# Design review: a minibinder for the SP-beta YorD protein

The target was a YorD domain-containing protein from bacteriophage SP-beta, or possibly one domain of it. The site spanned its N-terminal strands, neighbouring loops and a helical stretch further along the chain.

Target sequence: MIQVYEYDENFILTKPVIIEPDEEGDYTIPKNCTTVQPPSFIKAMYHPSDKSWTEAATQEEKEELEKQIENGRVSSPVDLLKMQNAKLSFQVAAAEKENAQRRQREADTALLIAQLQKDITDLKEGK

Starting binder, 90 residues: SQEQLNEIIFFIELILESDDEEEFEAYFSAAKSIAYEVLDEYGLEEALNILDNIANYILPAISDPKKRQWLAPNLFFPRRDLRIAGKKRQ

Predicted starting complex, target first:
Amino acid sequence: MIQVYEYDENFILTKPVIIEPDEEGDYTIPKNCTTVQPPSFIKAMYHPSDKSWTEAATQEEKEELEKQIENGRVSSPVDLLKMQNAKLSFQVAAAEKENAQRRQREADTALLIAQLQKDITDLKEGK
Amino acid sequence: SQEQLNEIIFFIELILESDDEEEFEAYFSAAKSIAYEVLDEYGLEEALNILDNIANYILPAISDPKKRQWLAPNLFFPRRDLRIAGKKRQ
């Protein structure tokens, strides 16, 4: 698969698009897409003649997106609860892995002790 | 930090098992929050490595083409936003 970049009738980036290969492994790229990755522009405009991107955002559009980015750093209450649940799940999974490793070491030690006991018994019996 | 990296890998595993967009948003929000903390402490390059590693792990691991199509903008635009935020702080 490859990622290409879709643009609208004004050549403004709209979204990345994933293109799957055909049965022969070839990729067909739609006419309104380019393989050229846009820089981190606010309003990326594609120029087919140069195969390049330029910034088309006005200062007002730039300031509005920067405000939205800063506001978006504040998580919603539902998102915070889901993040807490995921973090707790991570802690439980790590503890379970550590416990499984400890149980394996205990099993290995028990097998060694059993073998040594057998060896001692064999020596006492003259084997 | 190694602890933050391990948390992110765990969130990636939860994302790969997720069947809906709301669960992805919640789990990816945790990764974004960590990336913004790293941006504040260590700078843009280190923060971008976090989100780039997540994207590079997730897209190849997803077998459903429809889910990959949905994920592409949701991995791309947050990384653009992180770059914009990091340039403003420089």

Binder helices 1 and 2 lay against the helical stretch, while helix 4 crossed the strands and loops and reached target I69. All structures and mutation effects here were inferred by computational prediction, and none was measured. Each step began from the best design so far, and its mutations were kept only if they improved on it.

## Helix 4 and the target's strands

Step 1 combined R68→K and F76→R. Binder R68 had rested on target M1 and formed a salt bridge with E20, while binder F76 had sat against target Y5, L13 and P16. The predicted consequence for complex formation was a large loss. No reliable pose emerged. Placing a charge in that largely nonpolar patch was a plausible cause, although the shorter lysine may also have weakened the salt bridge.

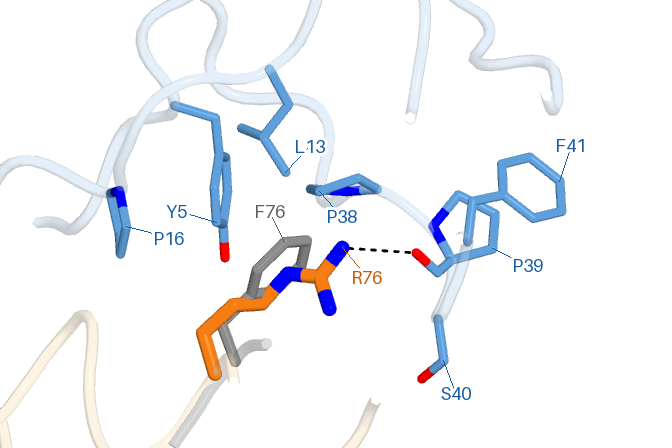
F76→R near target Y5, L13 and P16, with the old side chain gray, the new one orange and target residues blue. These views use one predicted model apiece and draw its polar contacts as dashes; some don't hold up in repeat predictions, and the text doesn't count them.

Step 2 made F76→Y and F77→N. Binder F76 had covered target Y5, L13 and P16, and its neighbour F77 had lain on target K15 and P16. The model suggested that the pair severely hindered recognition, and it could not place the binder with confidence. The added hydroxyl may have been hard to bury, or asparagine too small and polar to replace a ring.

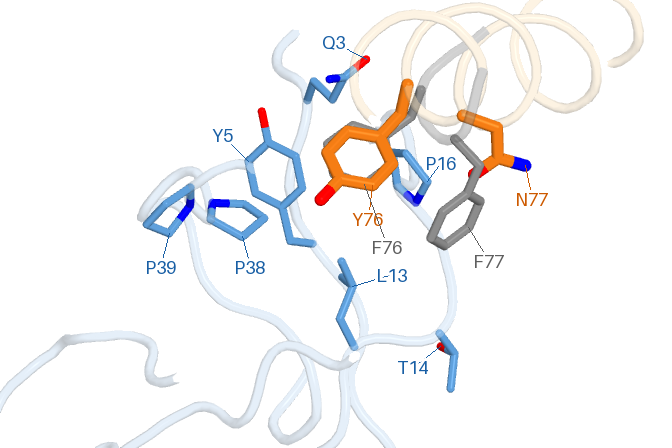
F76→Y and F77→N beside target Y5, L13, T14 and P16.

## From target I69 to the strands and loops

Step 3 examined E7→S, P65→I, D81→A and A85→E. Binder E7 had touched target F90, binder P65 target E20, and binder D81 target I69, which binder A85 only grazed. Predicted binding was greatly diminished. With no dependable pose and changes so widely scattered, the contacts did not identify a cause.

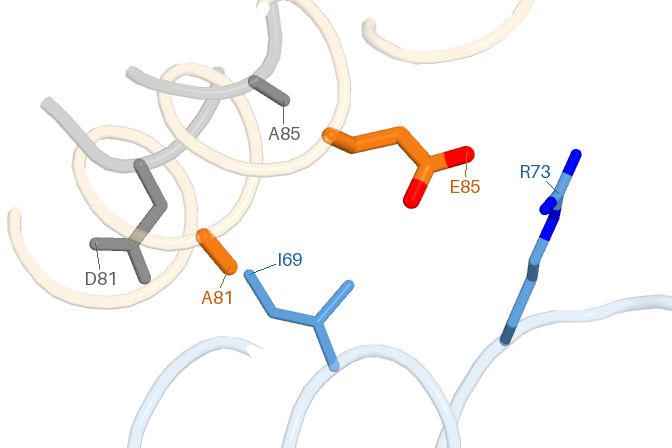
A85→E and D81→A with target I69 and R73.

Step 4 paired Y36→W with I84→N. Binder Y36 had leaned on target R73, and binder I84 on target I69. With both made, the design was expected to bind far worse, and its position on the target became uncertain. Asparagine probably gave up a hydrophobic contact between two isoleucines, though the bulkier tryptophan could also have fitted poorly.

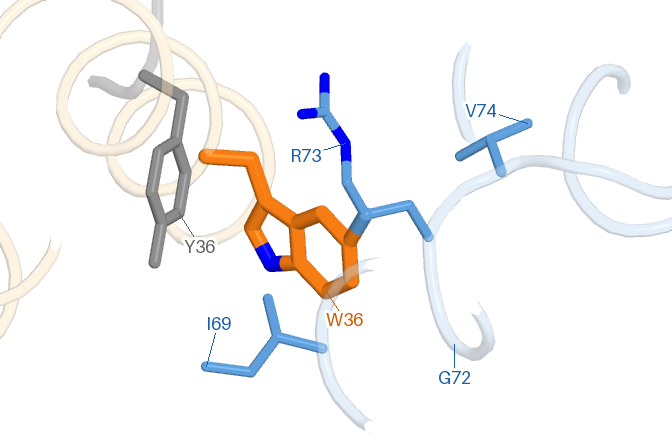
Y36→W with target I69, G72, R73 and V74.

Step 5 introduced P73→E and R83→Q in helix 4, where the proline had touched target P16 and the arginine target S40. Together they seemed to enhance modelled affinity, and both were carried forward. Binder E73 lay against target K15 as well as P16, and binder Q83 hydrogen-bonded to target S40. Among other shifts, binder Q69 gained a hydrogen bond to the backbone of target P16 but stopped packing against I18. Removing a proline may have regularized the helix, and an acid suits a nearby lysine, but neither mutation was tested alone.

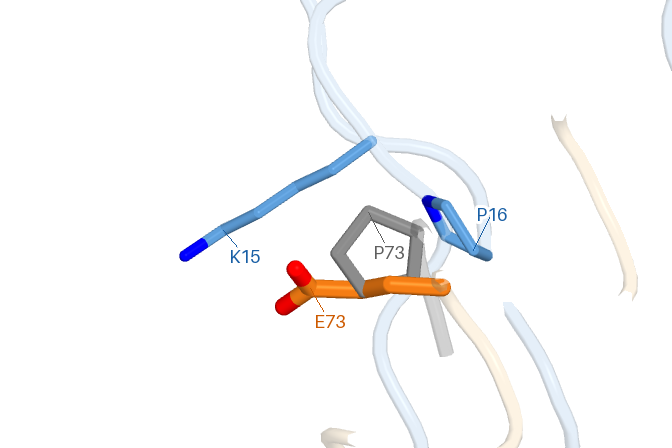
P73→E next to target K15 and P16.

Step 6 comprised E17→D, Q69→E, L75→F and P78→L. Of these binder positions only Q69 had consistently engaged the target, hydrogen-bonding to the backbone at P16 and I18. The computed effect on complex formation was a loss. Binder E69 merely brushed target K15 and V17, binder R80 lost its hydrogen bond to the backbone of target I42, and binder P60 left target M1. A likely reason was that glutamate, unlike glutamine, cannot donate a side-chain hydrogen bond.

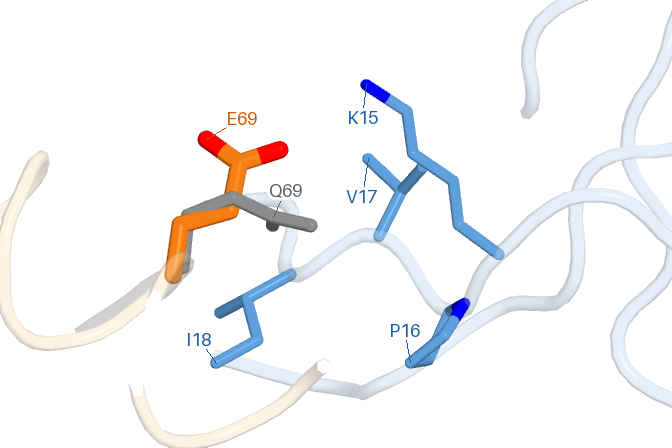
Q69→E alongside target K15, P16, V17 and I18.

## The target's helical stretch and contacts beyond it

Step 7 joined E7→Y with I84→M. Binder E7 had rested on target F90, and binder I84 among target I42, L65 and I69. The prediction was that these mutations hindered recognition. Binder Y7 kept the F90 contact and hydrogen-bonded to target Q91, while binder M84 kept its neighbours and added target E66. The added contacts did not explain the decline.

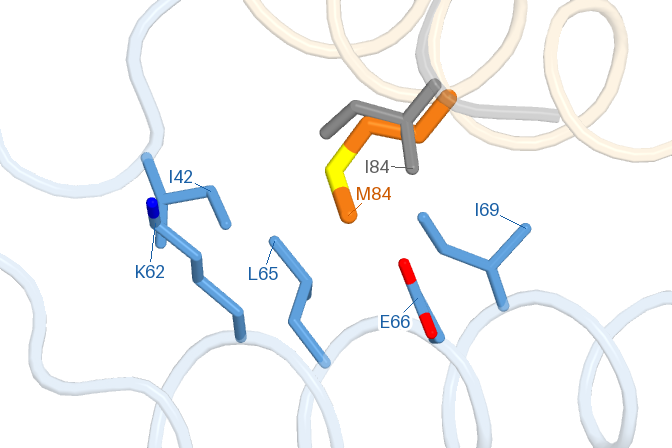
I84→M among target I42, L65, E66 and I69.

Step 8 examined E7→Y, facing target F90, together with D40→Y, which replaced the binder's salt-bridge partner for target R73. Modelled binding was diminished. Each tyrosine lay against the same target residue as its predecessor, but the salt bridge was gone. That may have been the cost, although binder Y7 had now appeared in two weaker designs and could have contributed.

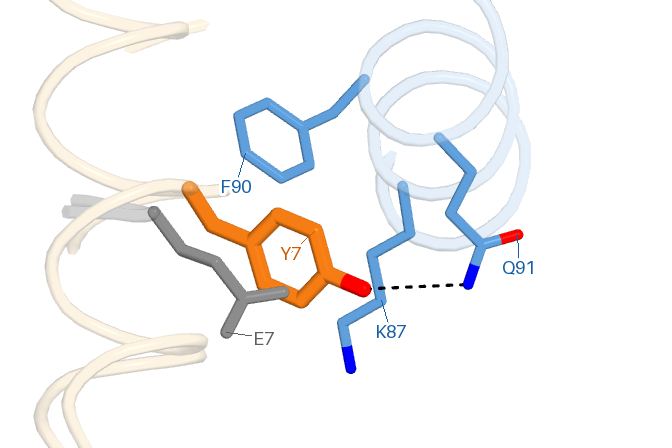
E7→Y near target K87, F90 and Q91.

Step 9 made F10→K and Y36→E. Binder F10 had covered target S89, F90 and A93, and binder Y36 had spanned target I69 and R73. So altered, the design was predicted to bind much worse. The pose shifted: binder K10 found no stable partner, binder E36 still touched target R73, and helix 1 met target I113 and I120 instead. Exchanging two aromatic rings for charges probably removed packing that had held these helices in place.

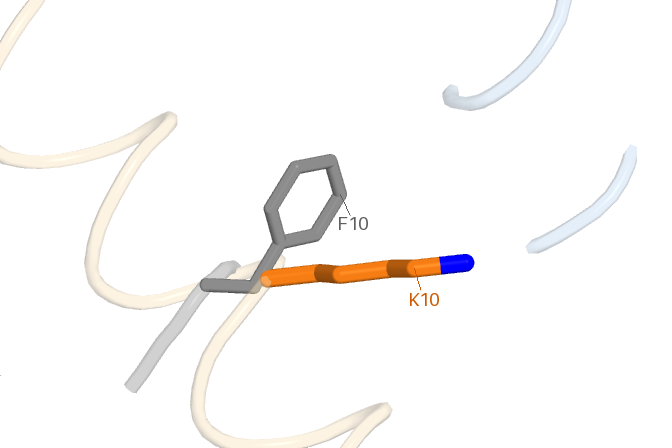
F10→K, with the old binder laid onto the new pose and no target residue close enough to draw.

Step 10 brought together A30→V and P78→L. Binder A30, in helix 2, had only just reached target M83 and A86, and binder P78 had no lasting target contact. Predicted affinity appeared to rise, and both mutations were kept. Binder V30 now sat against both of those target residues, while binder L78 stayed out of contact. Valine may have filled a small hydrophobic gap, and losing another proline may have steadied helix 4, although P78→L had also been part of the loss in step 6.

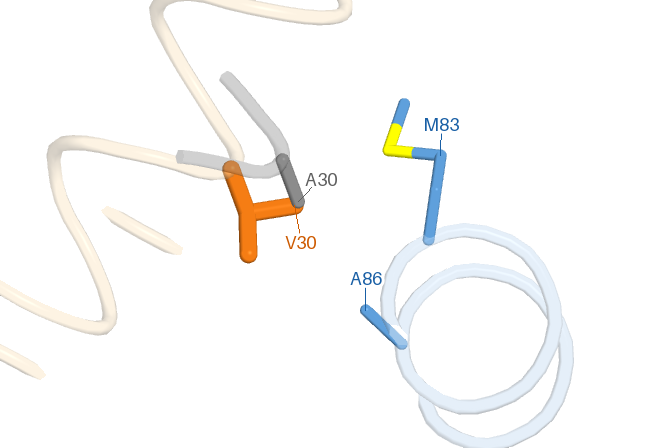
A30→V facing target M83 and A86.

Step 11 combined F11→G and F76→D. Binder F11 had lain on target A86, and binder F76 among target Y5, L13, P16 and P38. For complex formation, the computed result was a heavy loss, with no trustworthy pose. Aspartate was probably a poor match for the nonpolar patch, while glycine removed a ring and may have loosened helix 1.

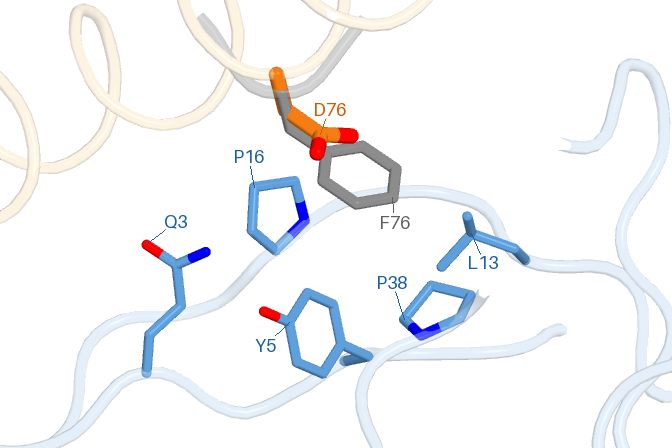
F76→D with target Q3, Y5, L13, P16 and P38.

Step 12 made S33→G and Y42→Q in helix 2. Binder S33 had touched target M83, whereas binder Y42 had no regular partner on the target. The model indicated that recognition was strongly hindered, and it settled on no clear arrangement. Glycine might have weakened the helix, or the tyrosine might have supported the binder's own fold; the contacts could not distinguish these.

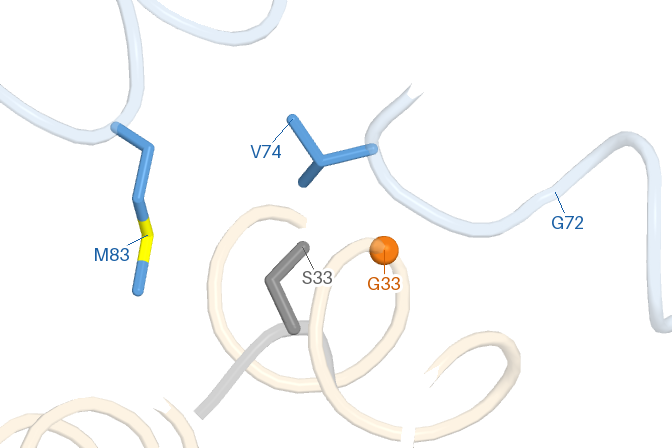
S33→G near target G72, V74 and M83, with the variant laid onto the earlier design's pose.

Step 13 examined Q2→R, S33→G, G86→F and R89→F. Binder Q2 and G86 had made no persistent contact, binder S33 had met target M83, and binder R89 had stood near the similarly charged target R73. Predicted binding was enhanced, and all four passed into the best design so far. Binder F89 lightly touched target E70 and R73, binder G33 skimmed target M83, and binder R2 and F86 remained unengaged. Relief of charge repulsion was a plausible reason, even though binder Q83 lost its hydrogen bond to target S40 and binder Y36 left target I69. Glycine was tolerated here, which cast suspicion on Y42→Q in step 12.

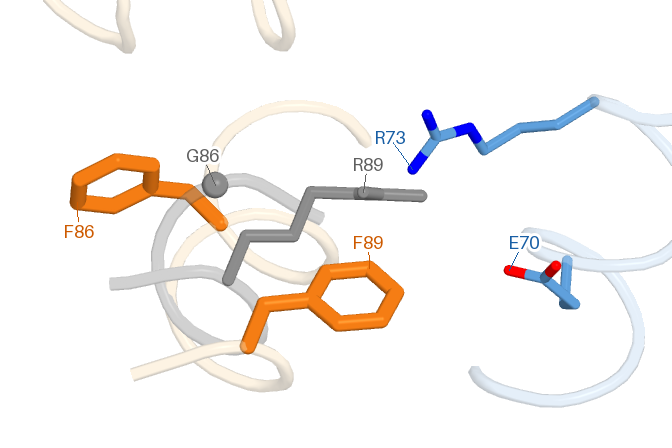
R89→F and G86→F with target E70 and R73.

## The binding face of helix 4 and the acids of helix 2

Step 14 paired Q69→F with D81→M. Binder Q69 had hydrogen-bonded to the backbone of target P16 and I18, and binder D81 had rested on target I69. With these mutations, the design was expected to bind far worse. No credible pose was found. Phenylalanine cannot reproduce the amide's hydrogen bonds, which fitted the reading of step 6, though the methionine could have shared the blame.

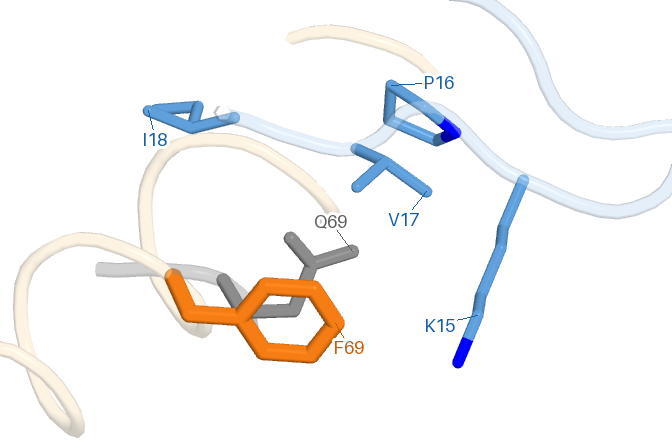
Q69→F beside target K15, P16, V17 and I18.

Step 15 comprised V30→A, E37→Q, F76→H and Q83→R. Binder V30 had touched target M83, binder E37 had formed a salt bridge with target K87, binder F76 had occupied its patch, and binder Q83 had met target S40. The set seemed to diminish computed affinity sharply. Binder H76 kept target Y5 and P16 but lost L13 and P38, and binder Q37 scarcely reached target K87. Binder F77 also left target K15, and binder R80 lost its bond to target I42. Because binder A30 and R83 kept their partners, the latter adding a hydrogen bond, the smaller, more polar ring and the missing salt bridge were the likelier causes.

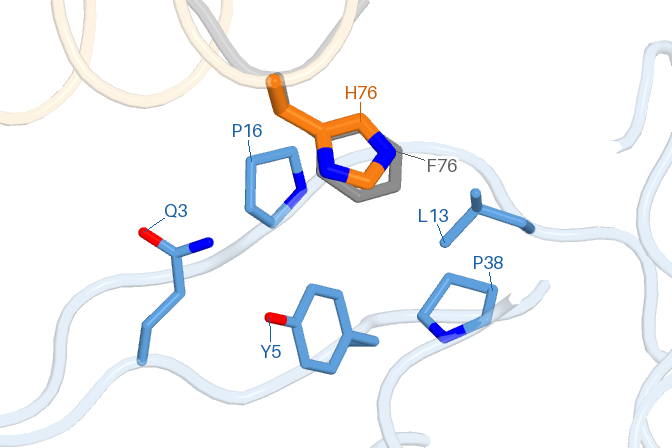
F76→H among target Q3, Y5, L13, P16 and P38.

Step 16 made Q69→I and R80→V. Both binder residues had hydrogen-bonded to the target's backbone, the glutamine at P16 and I18 and the arginine at I42; the arginine had also lain against target S40. The predicted consequence for the complex was a large loss, leaving the pose unresolved. Neither branched hydrocarbon side chain could supply those bonds, which probably accounted for it.

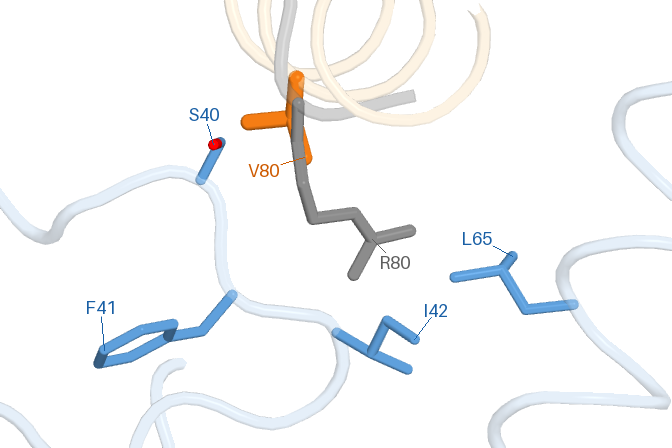
R80→V near target S40, F41, I42 and L65.

Step 17 combined D40→Y and Q69→I. Binder D40 had paired with target R73, and binder Q69 with the backbone of target P16 and I18. The model suggested that recognition was badly hindered, and it gave no dependable placement. Both mutations removed polar pairings and had appeared in earlier losses, so either or both may have been responsible.

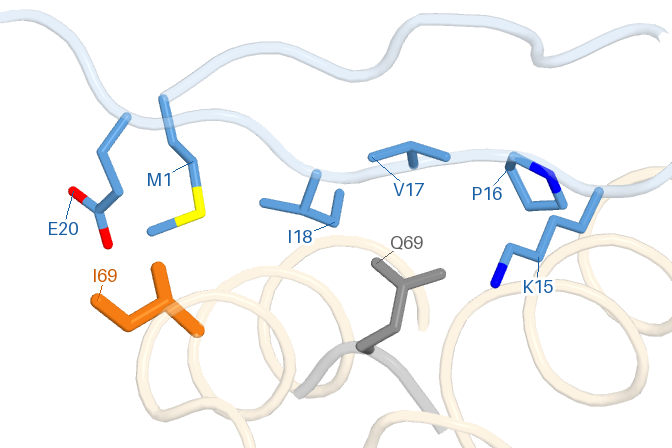
Q69→I near target P16, V17 and I18, with the variant laid onto the earlier design's pose.

## The interface as a whole

The best design overall came from step 13. It carried Q2→R, A30→V, S33→G, P73→E, P78→L, R83→Q, G86→F and R89→F, had a confidently modelled interface, and was predicted to bind far better than the starting binder.

Final binder: SREQLNEIIFFIELILESDDEEEFEAYFSVAKGIAYEVLDEYGLEEALNILDNIANYILPAISDPKKRQWLAENLFFLRRDLQIAFKKFQ

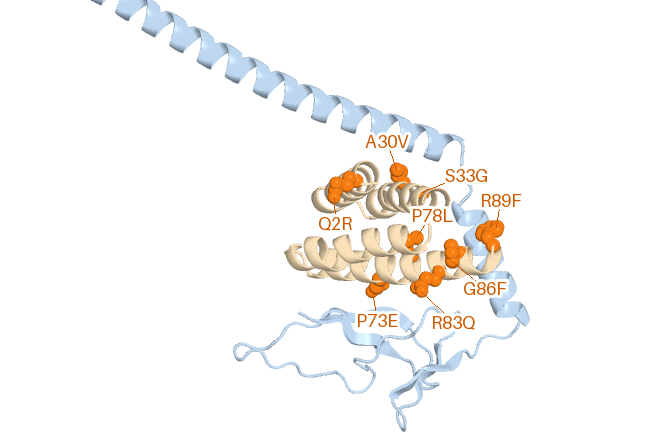
The final complex, with the target pale blue, the binder pale orange and side chains that differ from the start as orange spheres.

Every step changed several residues, so preferences at single positions remained inferences. The predictions most consistently favored phenylalanine at binder position 76, against target Y5, L13, P16 and P38, and glutamine at binder position 69, bonded to the strand's backbone. Every design with R, Y, D or H at the former, or E, F or I at the latter, fared worse.

They also favored keeping binder F10 on target F90, binder F11 on target A86, binder F77 on target K15 and binder I84 on target I69, with a small hydrophobic residue such as binder V30 at target M83. Among polar contacts, they favored binder R80 at the backbone of target I42, and salt bridges from binder E37, D40 and R68 to target K87, R73 and E20, respectively. They leaned against prolines in the middle of helix 4, positive charge beside target R73, charges in place of interface aromatics, and hydrophobic replacements for side chains that hydrogen-bonded to the target's backbone.